# Nanobody design against a Methylococcaceae DUF2459 protein

The starting design is a 123-residue nanobody that meets its target, a DUF2459 domain-containing protein from Methylococcaceae, mainly through CDR2 and CDR3. Every structure and binding effect described here is a computational prediction, not a measurement.

Target sequence: MLIRPIVFWMACFLCSGCGSSPSALYANGTEQMIIHVVDHGLHTGIVVDARTAAESISGLAFDLTEIGFIEFGWGDRAFYQAESFSLWLAIKALFFPTESVMHVAGLRHHPEHYFRRSDIERILLSKNQVVAMLGFINQSFVRDGQGDLINLGRGLYAYSRFYSATGSYHIFNNCNTWTMEAMSEADVATDSPLALTARGVMRRIRRHQKKLLSGQAEF

Starting nanobody: QVQLVESGGGLAKPGGSLRLSCVATGTILSDYVMGWYRQAPGKDRELVAEISHNGQTEYADSVKGRFTISRDDAKNAVYLQMSDLKSEDTAVYYCNIKQPLSFLFMMGRSRYWGQGTRVTVSS

A model of the two together, with the target as the first chain:
């Protein structure tokens, strides 16, 4: 009776077909977007599609017809704006709570061209993950009584600005821990969310990406 | 020691053109953000134009479409092509370079200024 074993086997095959659906549903769960995390040596920045960023964060002073991407970074106000190195400012920023700023740069070029000397991680996210991350980034800005961003002047690059930010900067709450908090809002590297260095951030993101690829390859 | 030497300033008529040059010694400019600022008598120093290490530019609204900033990393130089000059462009023009934040601990100074070159636009 060879036919009855075949029917049983076909029923198991149909149930086994569901194994690829969870991975396909995750990969197809919403619109997909690439974000970039850039290692600047001491700091990290998060690069997002400019129109998506502007939908989540009102009041950024950039012409969206001129740029395709926006980079966000968080750090110590006095150290970010210093005209020269100060060992005291560096010690103060690491060991004493200080005021913070957001650095926001409008990019006319793809981040891999703009930051071609920097180490960059590309992260494929759903739009919902990107919006959640941008919600955290939006909450990092201080707004005045009129609801406007507080512009502190010119940033580090052409077409960049400093804005007042929430939170106190110190060794355990720095630009890299901020980047990891943003990553956690996008459900990236949530099992190891604390990174004090830019290399630590990049390592945790790479490990997260490897886990996703390994999980997909097992299917 | 880093030094910036500006040249190309002078007297121009309205509608005329000038080309400012700034040459650096004591460093390699390829990693710097470079710019031109100006200060008119009795006014604060203001940005005119800025160019990032990858060539992305920003201009003050008052000069947009009239001025062009460029860089030549092989010559360690930054240039400002000024066209359609107006009397309100009369100022001392300063070359400026600054490093990205990632180099602050290693390079000492994050920003350097030139001595300035005078531009006068009068009929």
């Amino acid at each position: 009776m060879l036919i009855r074993p075949i029917v049983f086997w076909m029923a198991c095959f149909l149930c086994s077909g569901c194994g690829s659906s969870p991975s396909a549903l995750y990969a197809n769960g919403t619109e997909q977007m690439i974000i970039h995390v850039v290692d600047h040596g001491l700091h990290t920045g998060i690069v997002v599609d400019a129109r998506t960023a502007a939908e989540s964060i009102s009041g950024l002073a950039f012409d969206l017809t001129e740029i395709g991407f926006i980079e966000f970074g968080w750090g110590d106000r006095a150290f970010y704006q210093a005209e020269s190195f100060s060992l005291w400012l560096a010690i103060k920023a690491l060991f004493f709570p200080t005021e913070s700023v957001m650095h926001v740069a409008g990019l006319r070029h793809h981040p891999e061209h703009y930051f071609r000397r920097s180490d960059i991680e590309r992260i494929l996210l759903s739009k919902n993950q990107v919006v959640a991350m941008l919600g955290f980034i939006n909450q990092s800005f201080v707004r005045d009584g009129q609801g406007d961003l507080i512009n502190l002047g010119r940033g580090l690059y052409a077409y960049s600005r400093f804005y007042s930010a929430t939170g106190s900067y110190h060794i355990f709450n720095n630009c890299n821990t901020w980047t990891m908090e943003a990553m956690s809002e996008a459900d990236v590297a949530t099992d190891s969310p604390l990174a004090l260095t830019a290399r630590g951030v990049m390592r945790r993101i790479r490990r997260h990406q490897k886990k996703l690829l390994s999980g997909q390859a097992e299917f | 020691q880093v030094q910036l030497v500006e040249s190309g300033g002078g007297l121009a008529k309205p509608g005329g053109s000038l080309r400012l040059s700034c040459v650096a010694t004591g460093t390699i400019l390829s990693d710097y953000v470079m710019g031109w600022y100006r200060q008119a008598p009795g006014k604060d120093r203001e940005l005119v134009a800025e160019i990032s290490h990858n060539g992305q530019t920003e201009y003050a609204d008052s000069v947009k479409g009239r001025f062009t900033i460029s860089r030549d990393d092989a010559k360690n130089a930054v240039y400002l092509q000024m066209s359609d000059l107006k009397s309100e462009d009369t100022a001392v023009y300063y070359c400026n370079i600054k490093q990205p934040l990632s180099f602050l601990f290693m390079m000492g100074r994050s920003r350097y200024w030139g001595q300035g070159t005078r531009v006068t636009v009068s009929s």

Numbering is sequential along each chain, without an antibody scheme. The binder's D31 forms a salt bridge with target R117, E50 with target R154, and E58 with target R154 and R161. In CDR3, L101 and F105 rest on a largely hydrophobic target surface that includes L42, F79, Y80, A90 and L156. Each variant is built on and compared with the template, the best design so far.

## Variant 1

D31→Y + E58→V is a predicted loss. The variant has no reliable pose, so its contacts are unknown. Both mutations remove a carboxylate that pairs with target arginine, and giving up that charge matching is a plausible cause.

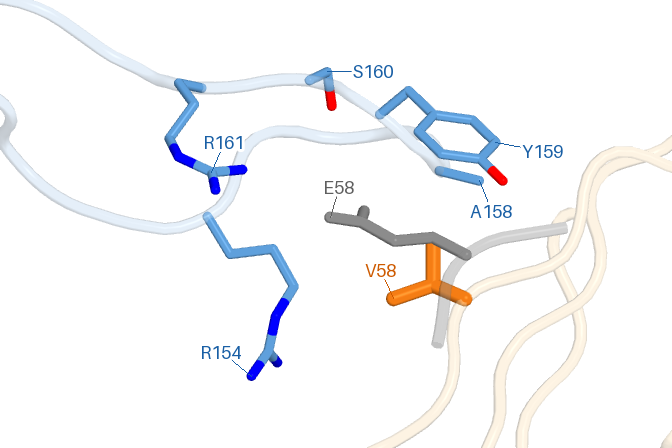
Binder E58→V near target R154, Y159 and R161, with the old side chain gray, the new one orange and target residues blue. These views use one predicted model apiece and draw its polar contacts as dashes; the text follows the consensus of the predictions, so the two can differ.

## Variant 2

With E58→G + L101→I + R111→P, predicted affinity declines. No dependable pose emerges. Glycine gives up E58's salt bridges, isoleucine reshapes the side chain lying on target F79, Y80 and L156, and proline lacks an amide hydrogen where R111 bonds backbone to backbone with target E83. Any of these could contribute.

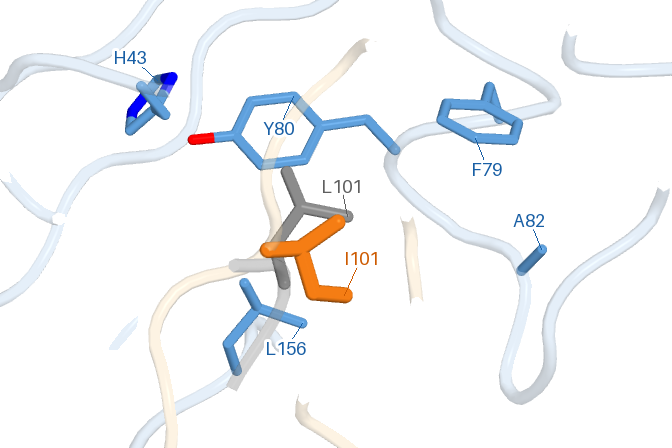
Binder L101→I among target F79, Y80 and L156.

## Variant 3

The model estimates that E50→V + N54→W diminishes binding. Its placement is uncertain. Valine cannot keep E50's salt bridge to target R154, and tryptophan may be too bulky where N54 hydrogen-bonds to the backbone of target Y114.

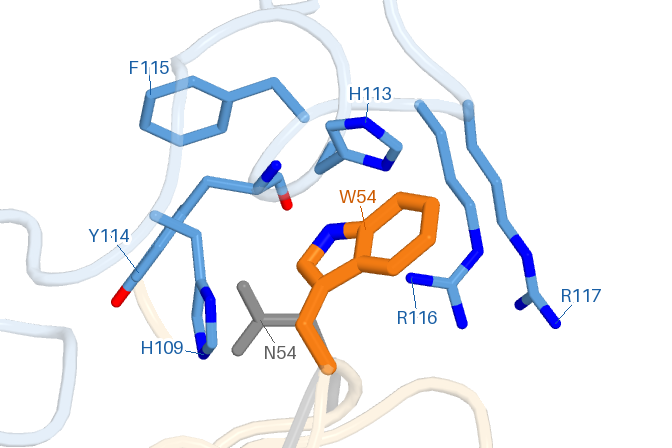
Binder N54→W near target Y114, with the variant laid onto the template's pose.

## Variant 4

For Q56→L + S102→H + F105→V, predicted binding is likely weaker than the template's. The pose is unresolved. Leucine cannot reproduce Q56's hydrogen bonds to the backbone of target G106, R108 and A158. Valine offers less surface than F105 to target L42 and A90, while histidine enlarges a residue that only grazes target H40, G41 and L42.

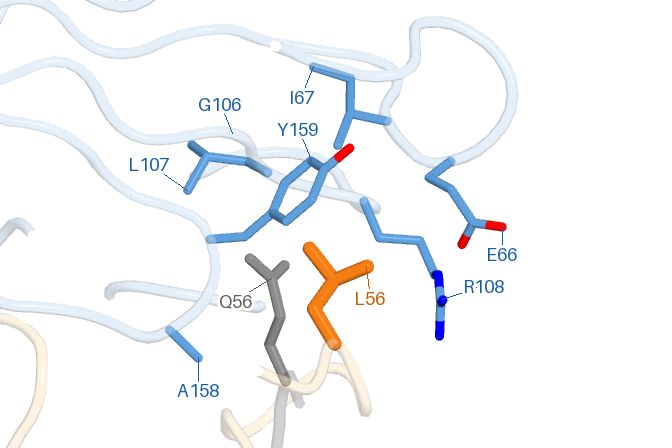
Binder Q56→L near target G106, R108 and A158.

## Variant 5

E50→S + T57→I + P100→E is predicted to destabilize binding. Without a trustworthy pose, the cause is conjectural. Serine drops the salt bridge to target R154, and glutamate puts a charge where P100 lies against target Y157. T57 bonds to target R108 through its backbone, which isoleucine could still do.

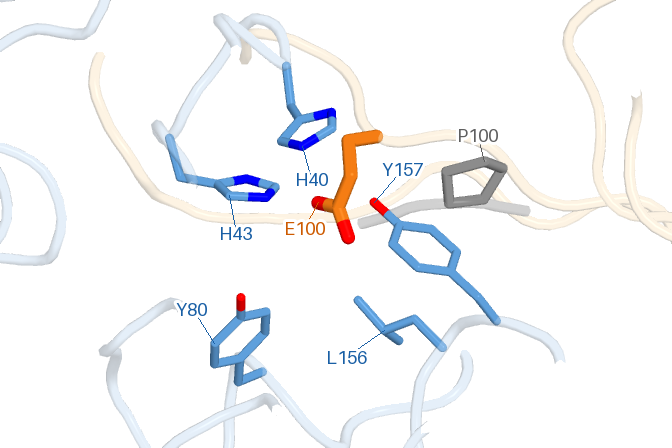
Binder P100→E near target L156 and Y157.

## Variant 6

D31→E + E50→G + F105→R comes out as a computed loss. The model cannot place it with confidence. Position 31 keeps its charge, but glycine removes E50's, and arginine may be a poor partner for the nonpolar target L42 and A90.

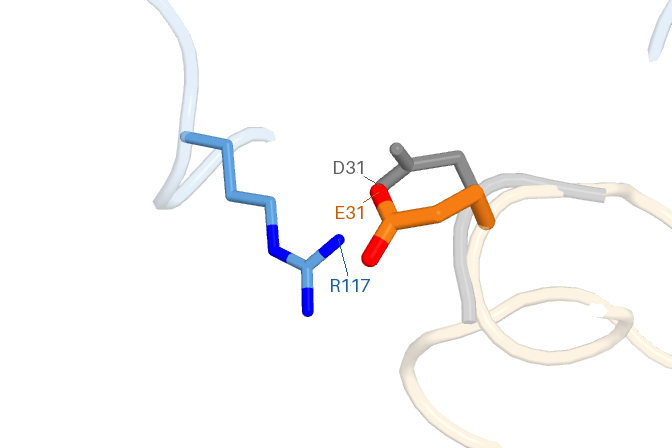
Binder D31→E near target R117, with the variant laid onto the template's pose.

## Variant 7

With S52→D + K98→R, predicted affinity improves, and this variant becomes the template. D52 keeps serine's hydrogen bond to the backbone of target A158, adds one to target Y114 and packs against both. R98 retains the bond to the backbone of target G155 but leaves target L156, and some packing on target Y157 and A158 lapses elsewhere. The new Y114 contact is a plausible source of the gain, though neither mutation is tested alone.

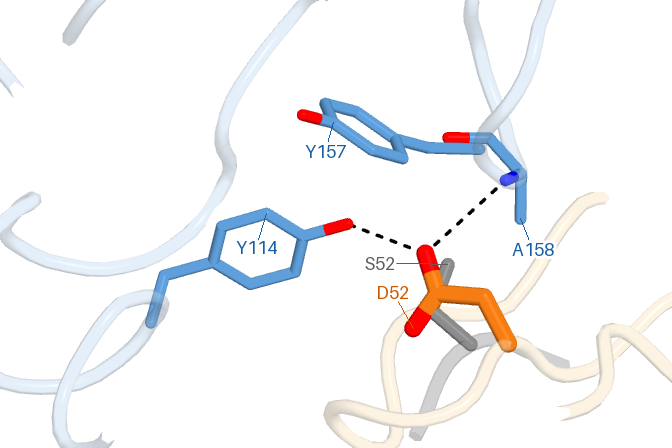
Binder S52→D beside target Y114, Y157 and A158.

## Variant 8

The model estimates that H53→S + R111→T boosts binding, so both are carried forward. S53 gives up histidine's packing on target Y157. T111 makes a backbone hydrogen bond with target E83, which R111 scarcely reaches in the template, while S110 loses its equivalent bond.

The pose also shifts. L101 moves from target F79 and Y80 to F85, S102 meets target L42, and V33 regains target Y157. The benefit may lie in this reseating as much as in either side chain.

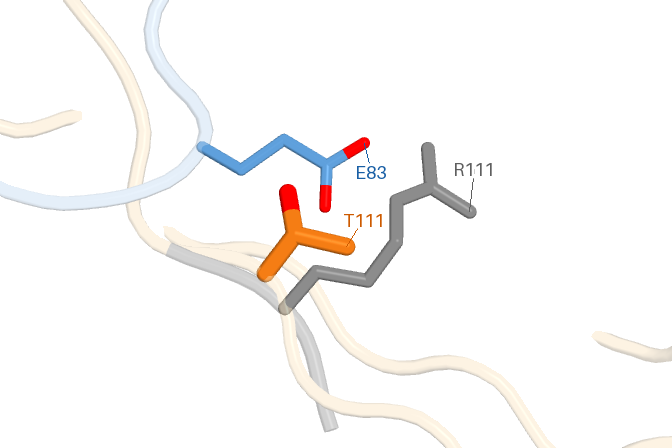
Binder R111→T beside target E83.

## Variant 9

S53→D + G108→N is expected to bind more weakly than the template. The new contacts look attractive: D53 forms a salt bridge with target R117, and N108 packs on target S84 and F85. However, the V33, L101 and S102 contacts gained in variant 8 disappear, although L101 picks up target L156 and F105 target F79. Replacing a flexible glycine may disturb how CDR3 sits.

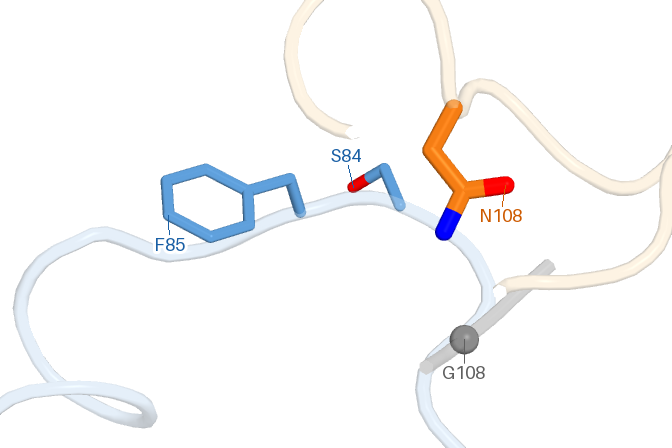
Binder G108→N near target S84 and F85, with the old binder laid onto the new pose.

## Variant 10

D31→N + S102→V + S110→N is predicted to stabilize binding and becomes the template. D31 no longer has a steady target contact, so its charge is probably expendable here, and N31 has no contact either. V102 offers target L42 a more hydrophobic partner. Where serine only brushes target E83, N110 packs on target S84 and hydrogen-bonds to the backbone of F85. Either CDR3 mutation could explain the gain.

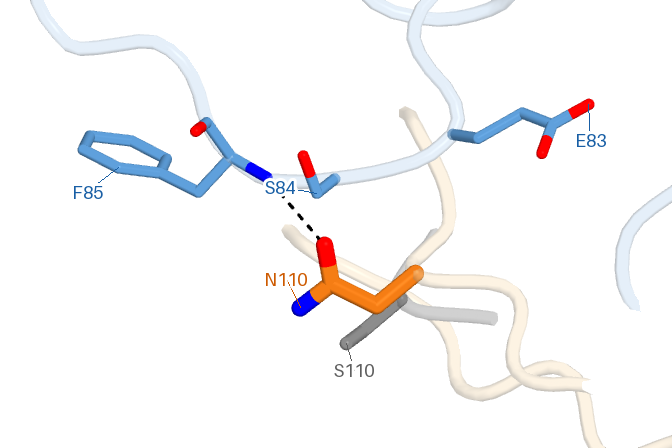
Binder S110→N near target E83, S84 and F85.

## Variant 11

E58→N + R98→Y is a large predicted loss. N58 still packs on target Y159 but loses the hydrogen bond to its backbone and the salt bridges to target R154 and R161. Y98 hydrogen-bonds to target R154 and packs on L156, trading arginine's bond to the Y157 backbone for one to L156. Framework Y37 and N96 also reach target R154, as L47 lets go. These neutral contacts apparently cannot replace the carboxylate, consistent with variants 1 and 2, though Y98 may share the blame.

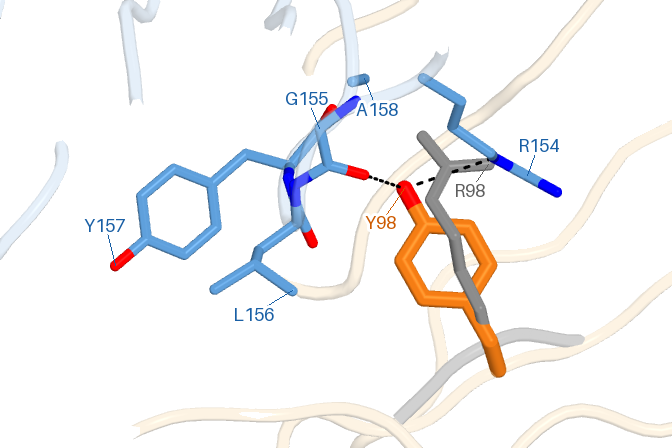
Binder R98→Y beside target R154, G155, L156 and Y157.

## Variant 12

With I51→M + F105→L + R109→S, predicted affinity declines. Position 51 has no steady target contact before or after. In this template F105 lies against target N174 and T197; leucine keeps N174 and the backbone bond to target Y169 but trades T197 for L42. S109 loses arginine's hydrogen bond to the backbone of target R154. Shortening either CDR3 side chain could account for the decline.

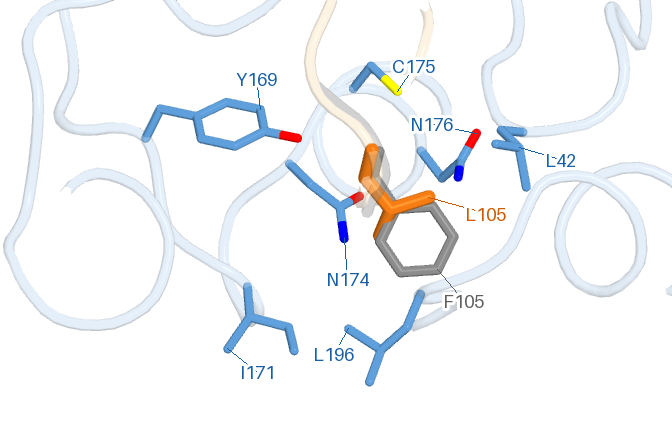
Binder F105→L near target L42, Y169 and N174.

## Variant 13

The model estimates that D52→E + F105→G + M106→L diminishes binding. E52 keeps aspartate's hydrogen bonds but shifts its packing from target Y114 to Y157. L106 occupies much the same site as methionine, exchanging target D76 for L94. G105 bonds through its backbone to target H43 and Y169 but has no side chain to pack on N174 and T197, making it a likely contributor.

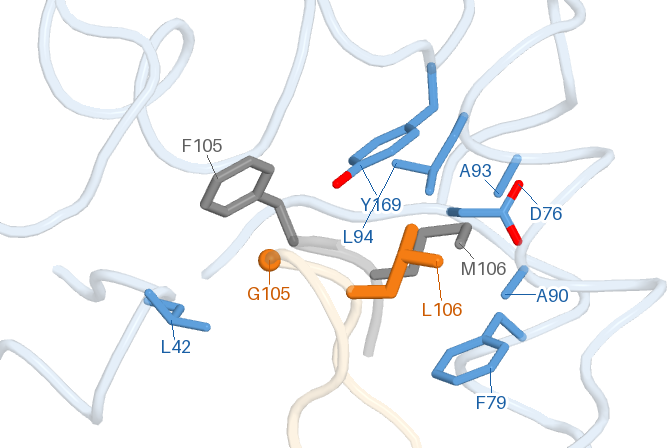
Binder M106→L and F105→G near target L42, F79, A90, L94 and Y169.

## Variant 14

P100→I + L101→F + M106→L is predicted to bind better than the template and is kept. I100 packs on target L156 and Y157, where proline makes only glancing contact with L156. F101 presents an aromatic ring to leucine's partners, target F79 and F85. L106 repeats its contacts from variant 13, which suggests that it is tolerated and that the earlier loss arose elsewhere. Fuller hydrophobic packing plausibly outweighs the lost bonds from D52 and R109 to the backbone of target A158 and R154.

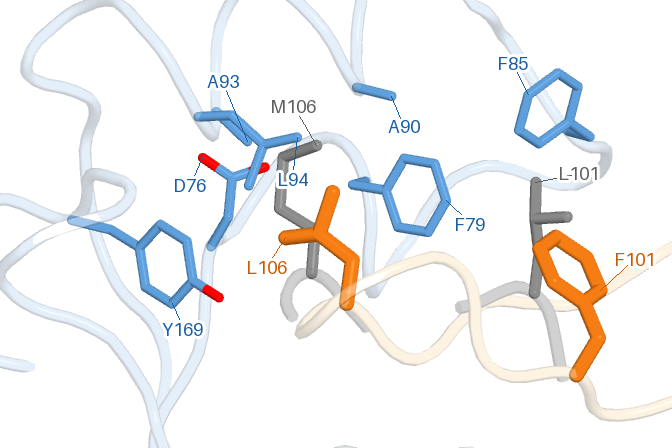
Binder M106→L and L101→F among target F79, F85, A90, L94 and Y169.

## The resulting design

Variant 14 is the best design overall, with a confidently modelled interface and far better predicted binding than the start. It combines the mutations of variants 7, 8, 10 and 14.

Final sequence: QVQLVESGGGLAKPGGSLRLSCVATGTILSNYVMGWYRQAPGKDRELVAEIDSNGQTEYADSVKGRFTISRDDAKNAVYLQMSDLKSEDTAVYYCNIRQIFVFLFLMGRNTYWGQGTRVTVSS

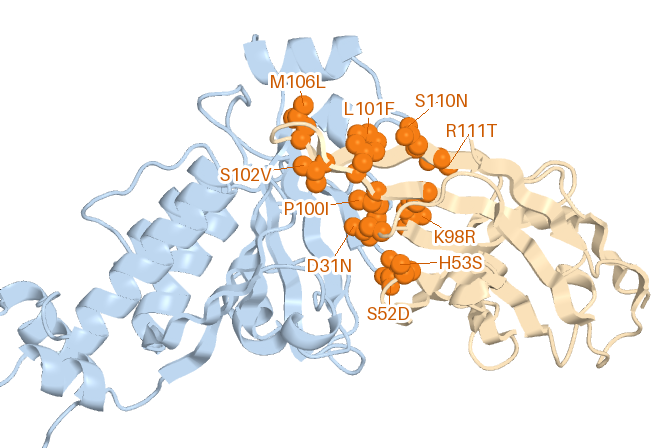
The final complex, with the target pale blue, the binder pale orange and side chains that differ from the start as orange spheres.

## What this target wants

The predictions favor a hydrophobic CDR3 bordered by polar anchors. I100 covers target L156 and Y157, and the aromatic F101 meets target F79 and F85. V102 sits on target G41 and L42, F105 on target L42, I171 and T197, and L106 among target F79, A90, A93, L94 and Y169. Further along, R109, N110 and T111 hydrogen-bond to the target backbone from Q81 to F85, and R109 pairs with target E83.

In CDR2, the predictions favor an acid at 58 for target R154 and R161, a short acid at 52 for target Y114, and side-chain amides at 54 and 56 for the target backbone. R98 serves a similar role at target L156 and Y157.

They disfavor neutralizing E58 or replacing F105 with a smaller or charged residue. Every variant that replaces E50 also fares worse, although its salt bridge is absent from the final model. An added salt bridge to target R117 does not guarantee a gain. Because mutations are always tested in groups, these preferences for individual positions remain inferences.